# Designing an antibody against a serine loop of an alpha/beta hydrolase

A serine flanked by two glycines sits in a loop of the target, an alpha/beta fold hydrolase from Enterobacteriaceae. The binder, an antibody Fv, approaches this loop with both its VH and VL chains. Nothing here is measured in a lab: structures and outcomes alike are computed.

Target: MNTIYERGASPFIPGFELRDVVLENGIMLRVAIGGSGAPLVMLHGHPQNHVTWRKVAPELAKYYTVILPDLRGYGDSSKPASDETHRPYSKRVMANDIVMLMNALQIQTFSFIGDG

Starting design: VH: QVQLQQSGAELARPGASVKLSCKASGYTFNWYWMNWVKQRTGQGLEWIGEINIVLGLIYYNEKFKGKATLTADKSSSTAYMQLSSLTSEDSAVYFCTRVNTDFSDGGGYFDYWGQGTLVTVSA VL: QAVVTQESALTTSPGETVTLTCRSSTGAITDGHFANWVQEKPDHLFTGLIGGTSNRLPGVPARFSGSLIGDKAALTITGAQTEDEAIYFCALKYNNVWVFGGGTKLTVL

The two are predicted to dock like this:
Amino acid sequence: MNTIYERGASPFIPGFELRDVVLENGIMLRVAIGGSGAPLVMLHGHPQNHVTWRKVAPELAKYYTVILPDLRGYGDSSKPASDETHRPYSKRVMANDIVMLMNALQIQTFSFIGDG
Amino acid sequence: QVQLQQSGAELARPGASVKLSCKASGYTFNWYWMNWVKQRTGQGLEWIGEINIVLGLIYYNEKFKGKATLTADKSSSTAYMQLSSLTSEDSAVYFCTRVNTDFSDGGGYFDYWGQGTLVTVSA
Amino acid sequence: QAVVTQESALTTSPGETVTLTCRSSTGAITDGHFANWVQEKPDHLFTGLIGGTSNRLPGVPARFSGSLIGDKAALTITGAQTEDEAIYFCALKYNNVWVFGGGTKLTVL
């Protein structure tokens, strides 16, 4: 069961609202969401957070439902402990978080823009 | 098949409020924007607003801010529209319609329409 | 708020090609307005035809096509049929809001 908590307006990105989404794996992702239309997910890179998109996201929100998660370990999302293998932060594990996020939002099809 | 089943006709007095419902069924994913549209007799369509049923994000036609309030119940796949402070200008048929965003261009299209709910406001 | 304008009525005959237009008060219509065309038949039977300017919805006959012509969005019916007699609405998206046109009554005689 996935739970979505409303967290009010984004203080950084005009017209965007914040959600905290608890994934099936227990990770919570902070997400900023704005606009309407087809879902477009924008993924920040290391060591950023979703606010890196603040200058482009409002324009894209004129055409898409723009979804800006903080990846695990960044921003206001869950920060599980790393171990010597670094597997809790492997690209595969973090990509699976995004798959689980889309499932929690009940999104079957989406476009995305990533920075790695 | 996808179906949008709307609540029955409403007869109300001026100043009252009514709450219309639109129950969606027949699909496996809930990512869509439920839209509400007004049609007065002999007139075209007026878009009222849209709500994303999963996220609860809402956008209104400015003309209907303060008149219409959109809500949704995710567990029952039901969207609601409350019309407040009714006047004779609110007498119309009201439709829910789904905007589907599966097109690759990022846009949306109005794919399914409810049967309409007649609202009559009379003294 | 933007105003979307359509012809109030058009008449055609079976087999003929007819074009309905949709104009925005804000200027030229682009793909970024995601023009939609919706058909209304008697007793409030609404059917979506076109979205995103030119994308035909599943199950819509191939005789219906959407395009941009000059500053307008257009719905073209190539080889009109008698069952195409209906009211046709266009809708344009301005940021996060939709605006419908007044509708065109198409008569097929």

Numbering runs sequentially along each chain. Antibody residues carry VH or VL, and unlabelled residues belong to the target.

At the start, that serine, S36, is surrounded by VH W33, VH E50, VH Y59, VL K93 and VL N96. Elsewhere, VH reaches L105 to Q108, and VL meets the helical K62 and Y63. Each variant is built on the best design so far, called the template, and compared with it.

## VH T101→V and VH D102→Q

What happens when CDR-H3 gives up a hydroxyl and a negative charge?

Prediction: The variant ranks higher and becomes the template. VH V101 lies against G37 and A38, as the threonine did. The aspartate had no lasting contact, whereas VH Q102 packs against Q108 and hydrogen-bonds to the backbone of Q108 and T109. VH N30 loses Q106, while VH W33 and VL N96 gain bonds to the backbone of S36 and A61, respectively. Glutamine's longer, neutral side chain plausibly suits exposed backbone, though the two replacements cannot be credited separately.

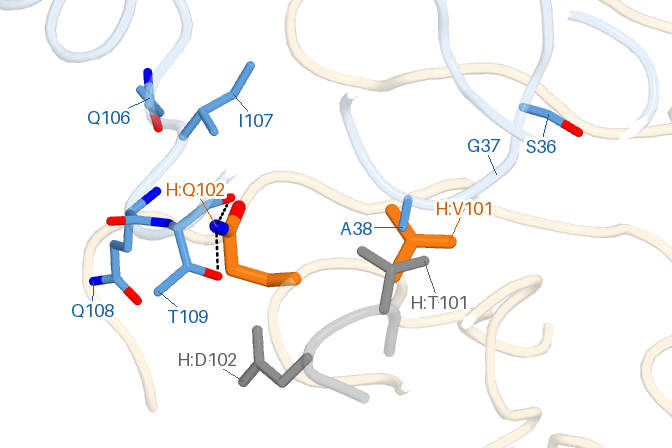
VH T101→V and VH D102→Q are shown near S36 to A38 and Q106 to T109, with old side chains gray, new ones orange and target residues blue. The close-ups each come from a single predicted structure, whose polar contacts are dashed; some don't hold up in repeat predictions, and the text doesn't count them.

## VH V101→Y

Is there room for an aromatic ring at the same CDR-H3 position?

Prediction: The modelled interaction gets stronger, and the template takes on VH Y101. Where valine touched G37 and A38, tyrosine covers S36 and G37. Glycine leaves its backbone accessible, which may favor a flat ring. VH W31 also trades T65 and I107 for Q106 and Q108.

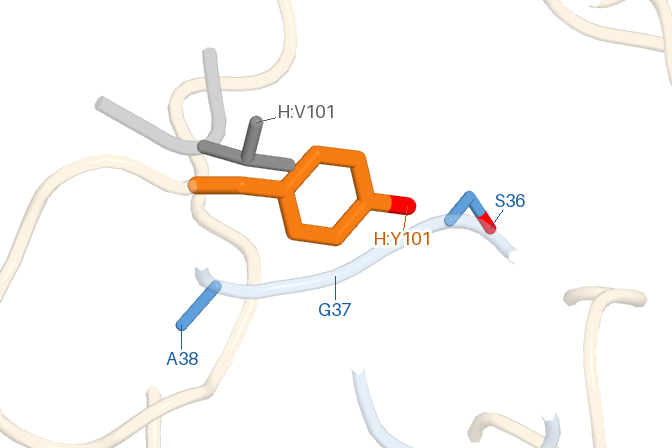
VH V101→Y is shown with S36, G37 and A38.

## VH F103→I

Does CDR-H3 need its phenylalanine?

Prediction: Predicted binding is essentially unchanged, so the template stays. Neither side chain has a lasting contact with the target, which probably explains why a branched hydrocarbon serves as well as a ring.

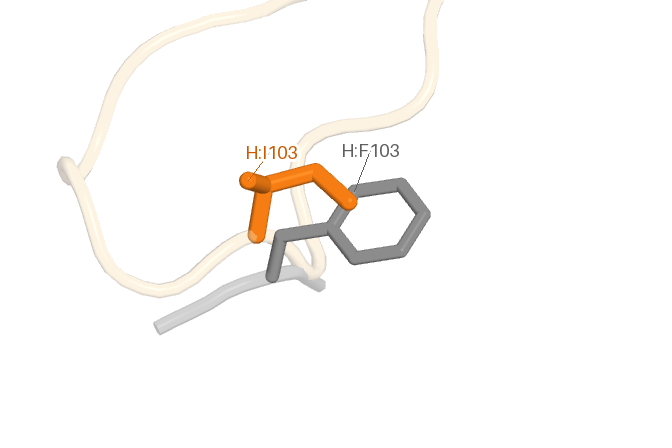
VH F103→I is shown, with no target residue close enough to draw.

## VH N52→L

Can leucine stand in for a similarly sized asparagine in CDR-H2?

Prediction: The variant ranks far lower and is set aside. Neither residue steadily touches the target, yet the backbone of VH G56 loses its hydrogen bond to R19, and VH W31 returns to T65 and I107. Asparagine may help shape CDR-H2 through polar interactions that leucine cannot make.

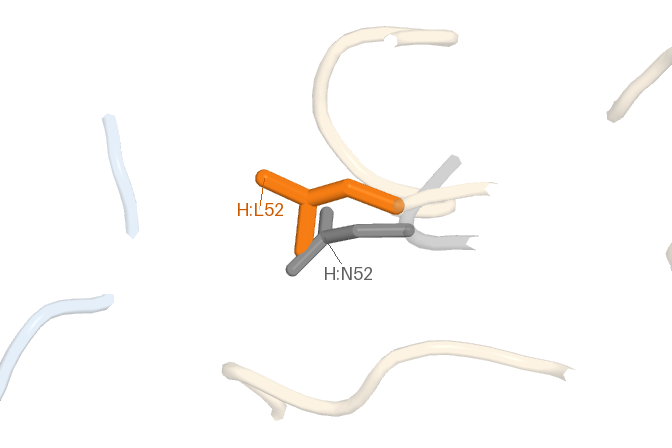
VH N52→L is shown, with no target residue near enough to appear.

## VH V54→S, VH Y101→L and VH Q102→A

How does the design fare with smaller side chains in both CDR-H2 and CDR-H3?

Prediction: The modelled interaction gets much weaker, and the template is kept. In the template, VH V54 rests on L105 and Q106, VH Y101 covers S36 and G37, and VH Q102 bonds to the backbone of Q108 and T109. Alanine cannot make those side-chain bonds, but the variant has no reliable placement, so the loss cannot be traced to one replacement.

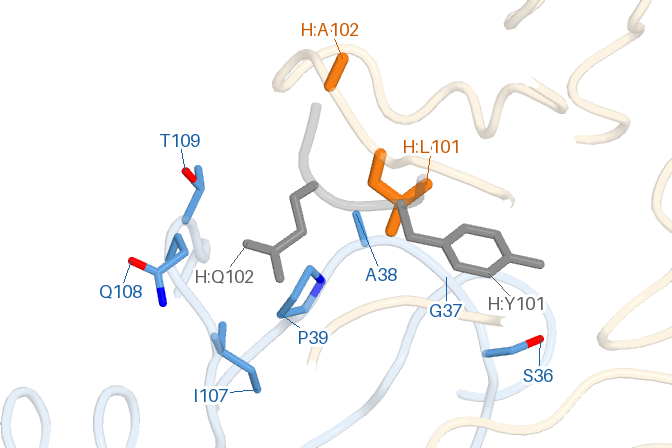
VH Y101→L and VH Q102→A are laid onto the earlier design's pose, near S36 to P39 and I107 to T109.

## VH W33→L and VH L57→H

What if CDR-H1 loses a ring while CDR-H2 gains one?

Prediction: This pair is expected to reduce affinity greatly and is dropped. No dependable binding arrangement emerges. VH W33 had packed against S36, while VH L57 only grazed E17, I33 to G35 and T65. Losing tryptophan's broad face is a plausible cause, but the histidine may contribute.

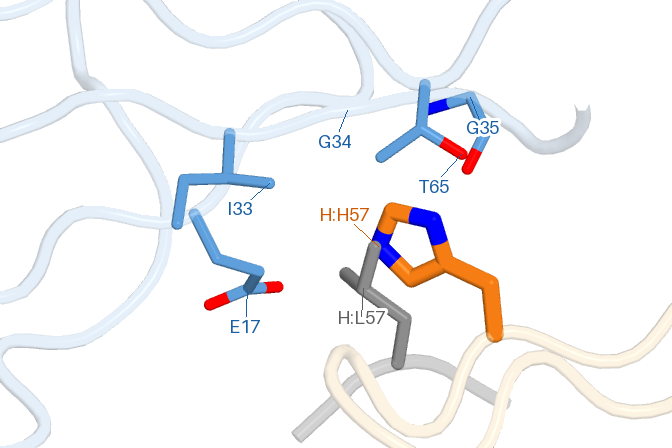
VH L57→H is shown with E17, I33, G34, G35 and T65.

## VH V54→N

Would an amide suit this CDR-H2 position?

Prediction: Predicted binding is reduced, so valine stays. VH N54 still touches Q106, but replaces valine's packing against L105 with a hydrogen bond to that residue's backbone. The new bond apparently does not repay the lost nonpolar contact and the cost of taking an amide out of water.

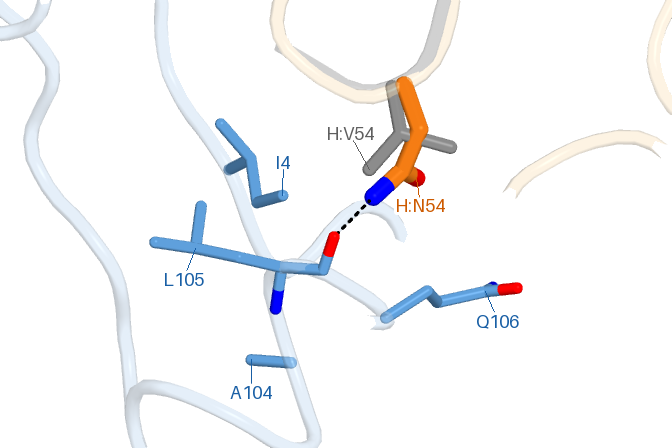
VH V54→N is shown with I4, A104, L105 and Q106.

## VL G32→T and VL N95→S

What do hydroxyl side chains do in CDR-L1 and CDR-L3?

Prediction: The variant ranks about level with the template, which is retained. VL T32 packs against Y63, which glycine only brushed, but VL F34 loses its own contact there, so one may offset the other. VL S95 touches K62 as asparagine did, and VH Q102 picks up P39.

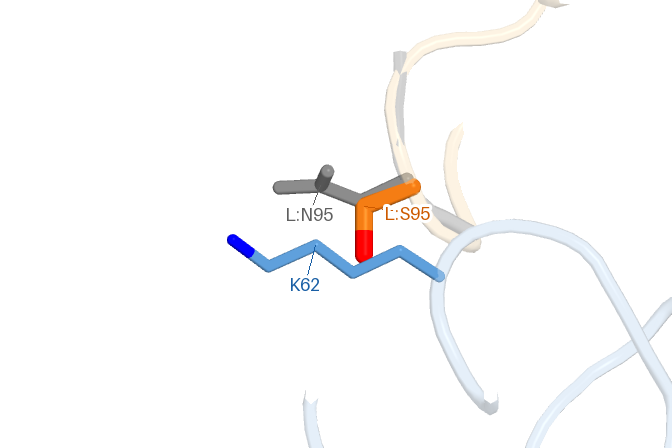
VL N95→S is shown beside K62.

## VH L57→D, VH Y101→S and VL N96→G

What follows from putting an acid in CDR-H2 and small residues in both third CDRs?

Prediction: The variant ranks much lower and is discarded. Its position on the target is uncertain. Serine cannot supply the ring that covered S36 and G37, and glycine lacks the side chain with which VL N96 engaged G35 and S36. Aspartate might also be repelled by E17. Any of these could matter.

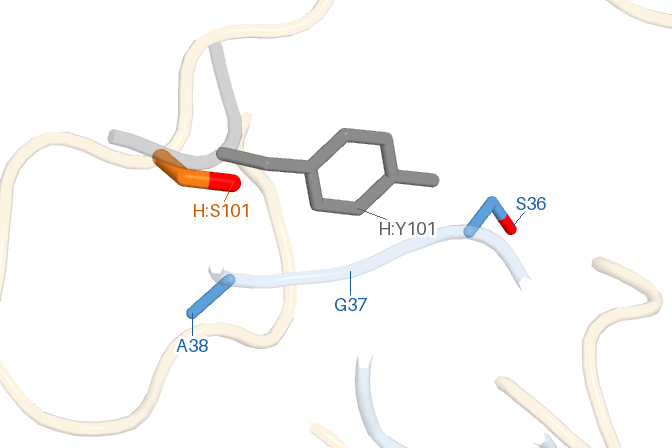
VH Y101→S is laid onto the earlier design's pose, beside S36, G37 and A38.

## VH F103→H, VL N95→S and VL N96→T

How does histidine in CDR-H3 combine with two hydroxyls in CDR-L3?

Prediction: Predicted binding is improved, and all three replacements enter the template. VH H103, like phenylalanine, has no lasting target contact, and VL S95 keeps K62. VL T96 still packs against G35 but gives up asparagine's hydrogen bonds to S36, so those bonds appear dispensable. Meanwhile VH Q102 gains packing against P39 and I107. A better seating of CDR-H3 may explain the gain, though no single replacement can claim it.

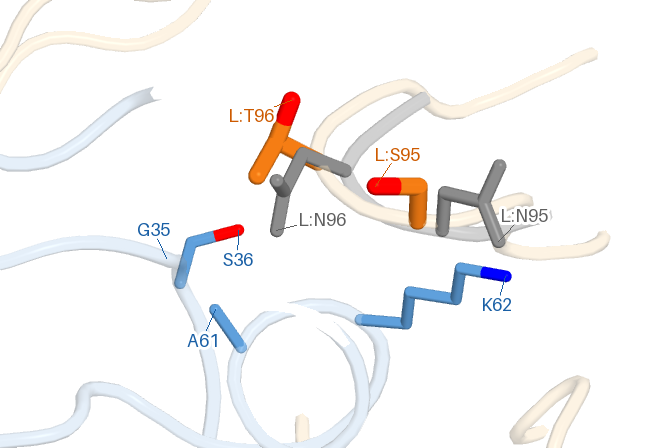
VL N96→T and VL N95→S are shown with G35, S36, A61 and K62.

## VH Y59→R, VH S104→R and VL F34→I

What comes of adding arginines to CDR-H2 and CDR-H3 and an isoleucine to CDR-L1?

Prediction: The modelled interaction gets weaker, and the template stands. VH R59 preserves tyrosine's hydrogen bond to the G35 backbone but loses its packing against G35 and S36. VL I34 gives up Y63, and VH position 104 has no steady contact before or after. VH W31 again moves to T65 and I107. The lost aromatic packing may be responsible, although the replacements are not tested apart.

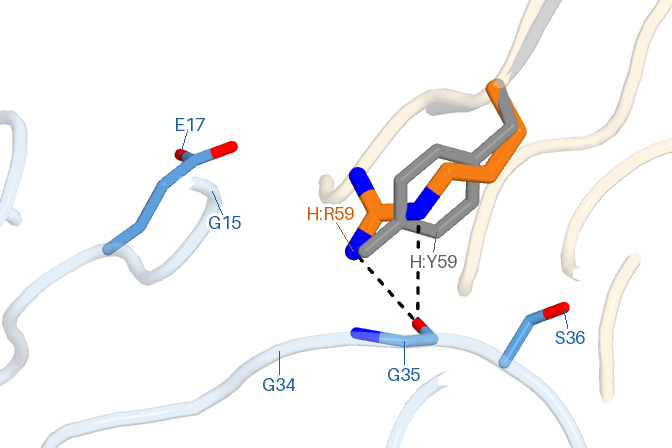
VH Y59→R is shown with G15, E17, G34, G35 and S36.

## VH V54→L, VH Y59→D and VH Y101→T

What if a CDR-H2 valine grows while two tyrosines become short polar residues?

Prediction: A large drop in affinity is expected, and none of these is kept. The variant cannot be placed with confidence. Both tyrosines had packed against the S36 loop, so removing them together probably leaves it poorly covered. Whether leucine could fit against L105 and Q106 remains open.

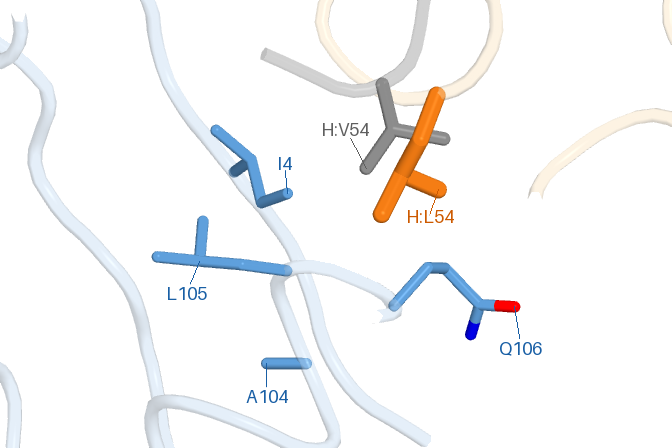
VH V54→L is laid onto the earlier design's pose, near I4, A104, L105 and Q106.

## VH S104→T

Does an extra methyl group in CDR-H3 matter?

Prediction: The ranking hardly moves, and serine remains. Neither residue makes a lasting target contact, so the methyl probably has little to act on.

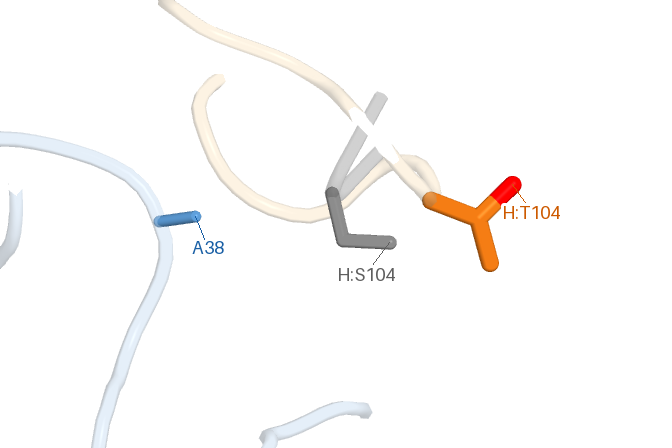
VH S104→T is shown near A38.

## VH Y101→L

How does leucine compare with tyrosine when it is the only replacement?

Prediction: The variant ranks lower, leaving tyrosine in the template. VH L101 touches G37 and A38, as threonine and valine did, and no longer packs against S36. VH N30 and VH W31 both lose Q106. This suggests that the ring's shape and reach matter more than hydrophobicity alone.

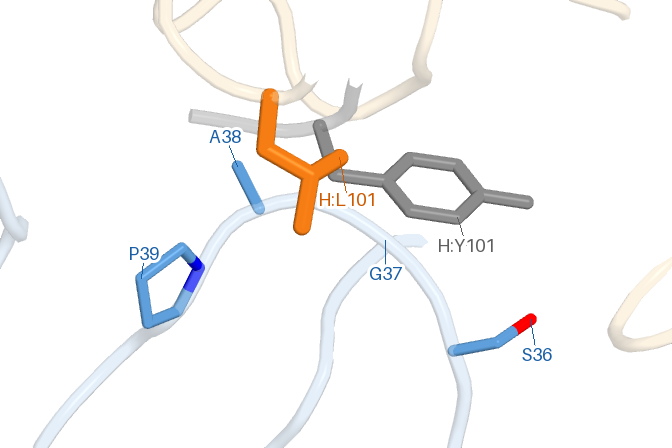
VH Y101→L is shown with S36, G37, A38 and P39.

## VL G32→Y and VL S95→A

What do a new ring in CDR-L1 and one less hydroxyl in CDR-L3 bring?

Prediction: Predicted binding stays about the same, and so does the template. VL Y32 packs against Y63, VL A95 keeps the K62 contact, and VH Q102 loses P39. As with threonine, extra contact from VL position 32 comes with no net gain, suggesting a tolerant edge of the interface.

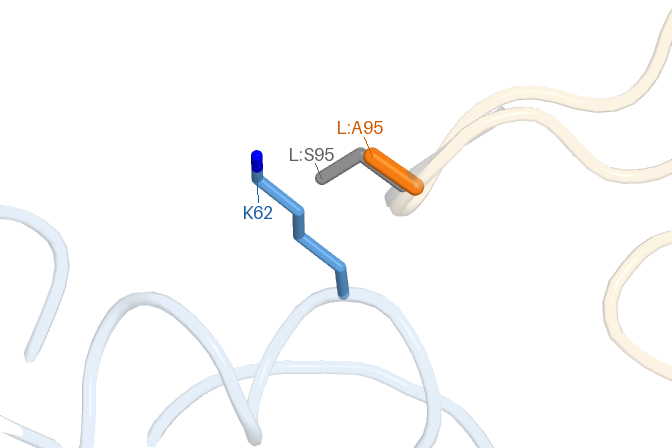
VL S95→A is shown beside K62.

## VH W33→H and VL F34→Y

Can other aromatic residues serve in CDR-H1 and CDR-L1?

Prediction: Predicted binding is sharply reduced, and the pair is rejected. VH H33 only skims S36, G37 and T65, where tryptophan had packed against S36. VL Y34 exchanges packing against Y63 for a hydrogen bond to its backbone. VH Y101 also loses S36, and the bonds from VH W31 to Q106 and VH G56 to R19 disappear. Both variants lacking VH W33 rank far lower, which points to the tryptophan, although each carries another replacement.

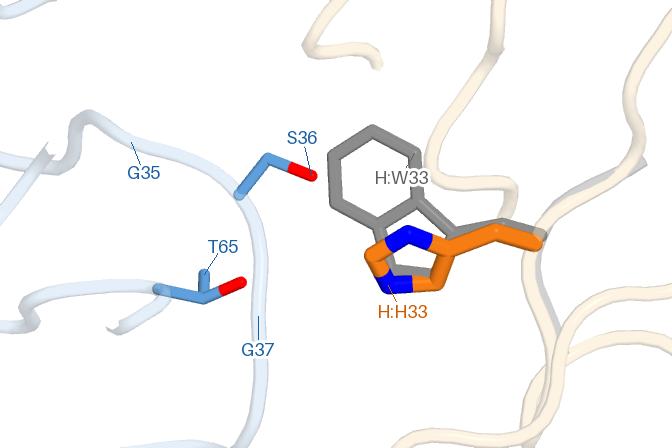
VH W33→H is shown with G35, S36, G37 and T65.

## The resulting design

The best design overall carries VH T101→Y, VH D102→Q, VH F103→H, VL N95→S and VL N96→T. It ranks far above the start, and its interface is predicted with confidence.

Final design: VH: QVQLQQSGAELARPGASVKLSCKASGYTFNWYWMNWVKQRTGQGLEWIGEINIVLGLIYYNEKFKGKATLTADKSSSTAYMQLSSLTSEDSAVYFCTRVNYQHSDGGGYFDYWGQGTLVTVSA VL: QAVVTQESALTTSPGETVTLTCRSSTGAITDGHFANWVQEKPDHLFTGLIGGTSNRLPGVPARFSGSLIGDKAALTITGAQTEDEAIYFCALKYSTVWVFGGGTKLTVL

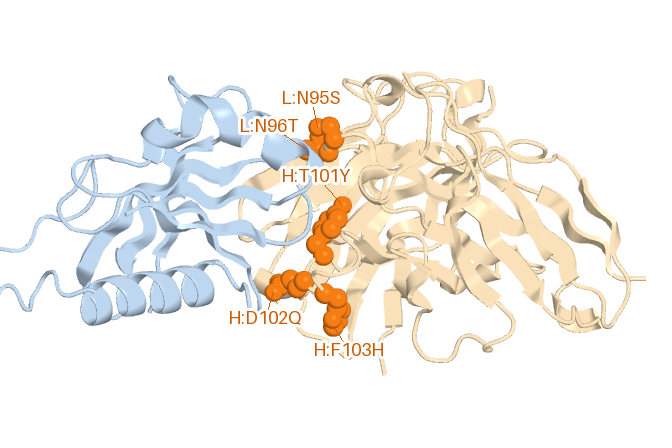
The whole final complex is shown with the target pale blue, the binder pale orange and side chains that differ from the start as orange spheres.

## What this target wants

The predictions favor aromatic cover over G35 to G37, supplied by VH W33, VH Y59 and VH Y101, with VH E50 and VL K93 hydrogen-bonding to S36. Only the ring at VH position 101 is tested in isolation.

At the second patch, they favor nonpolar VH V54 against L105, VH W31 against Q106 and Q108, and a long neutral amide, VH Q102, bonding to the backbone of Q106, Q108 and T109. VH N52 is worth keeping, perhaps because it positions the CDR-H2 backbone that meets R19. VH positions 103 and 104 and VL positions 32 and 95 appear more tolerant.

The predictions argue against shrinking the rings around S36, trading the packing at L105 for a hydrogen bond, and assuming that a residue is free to change because it does not touch the target.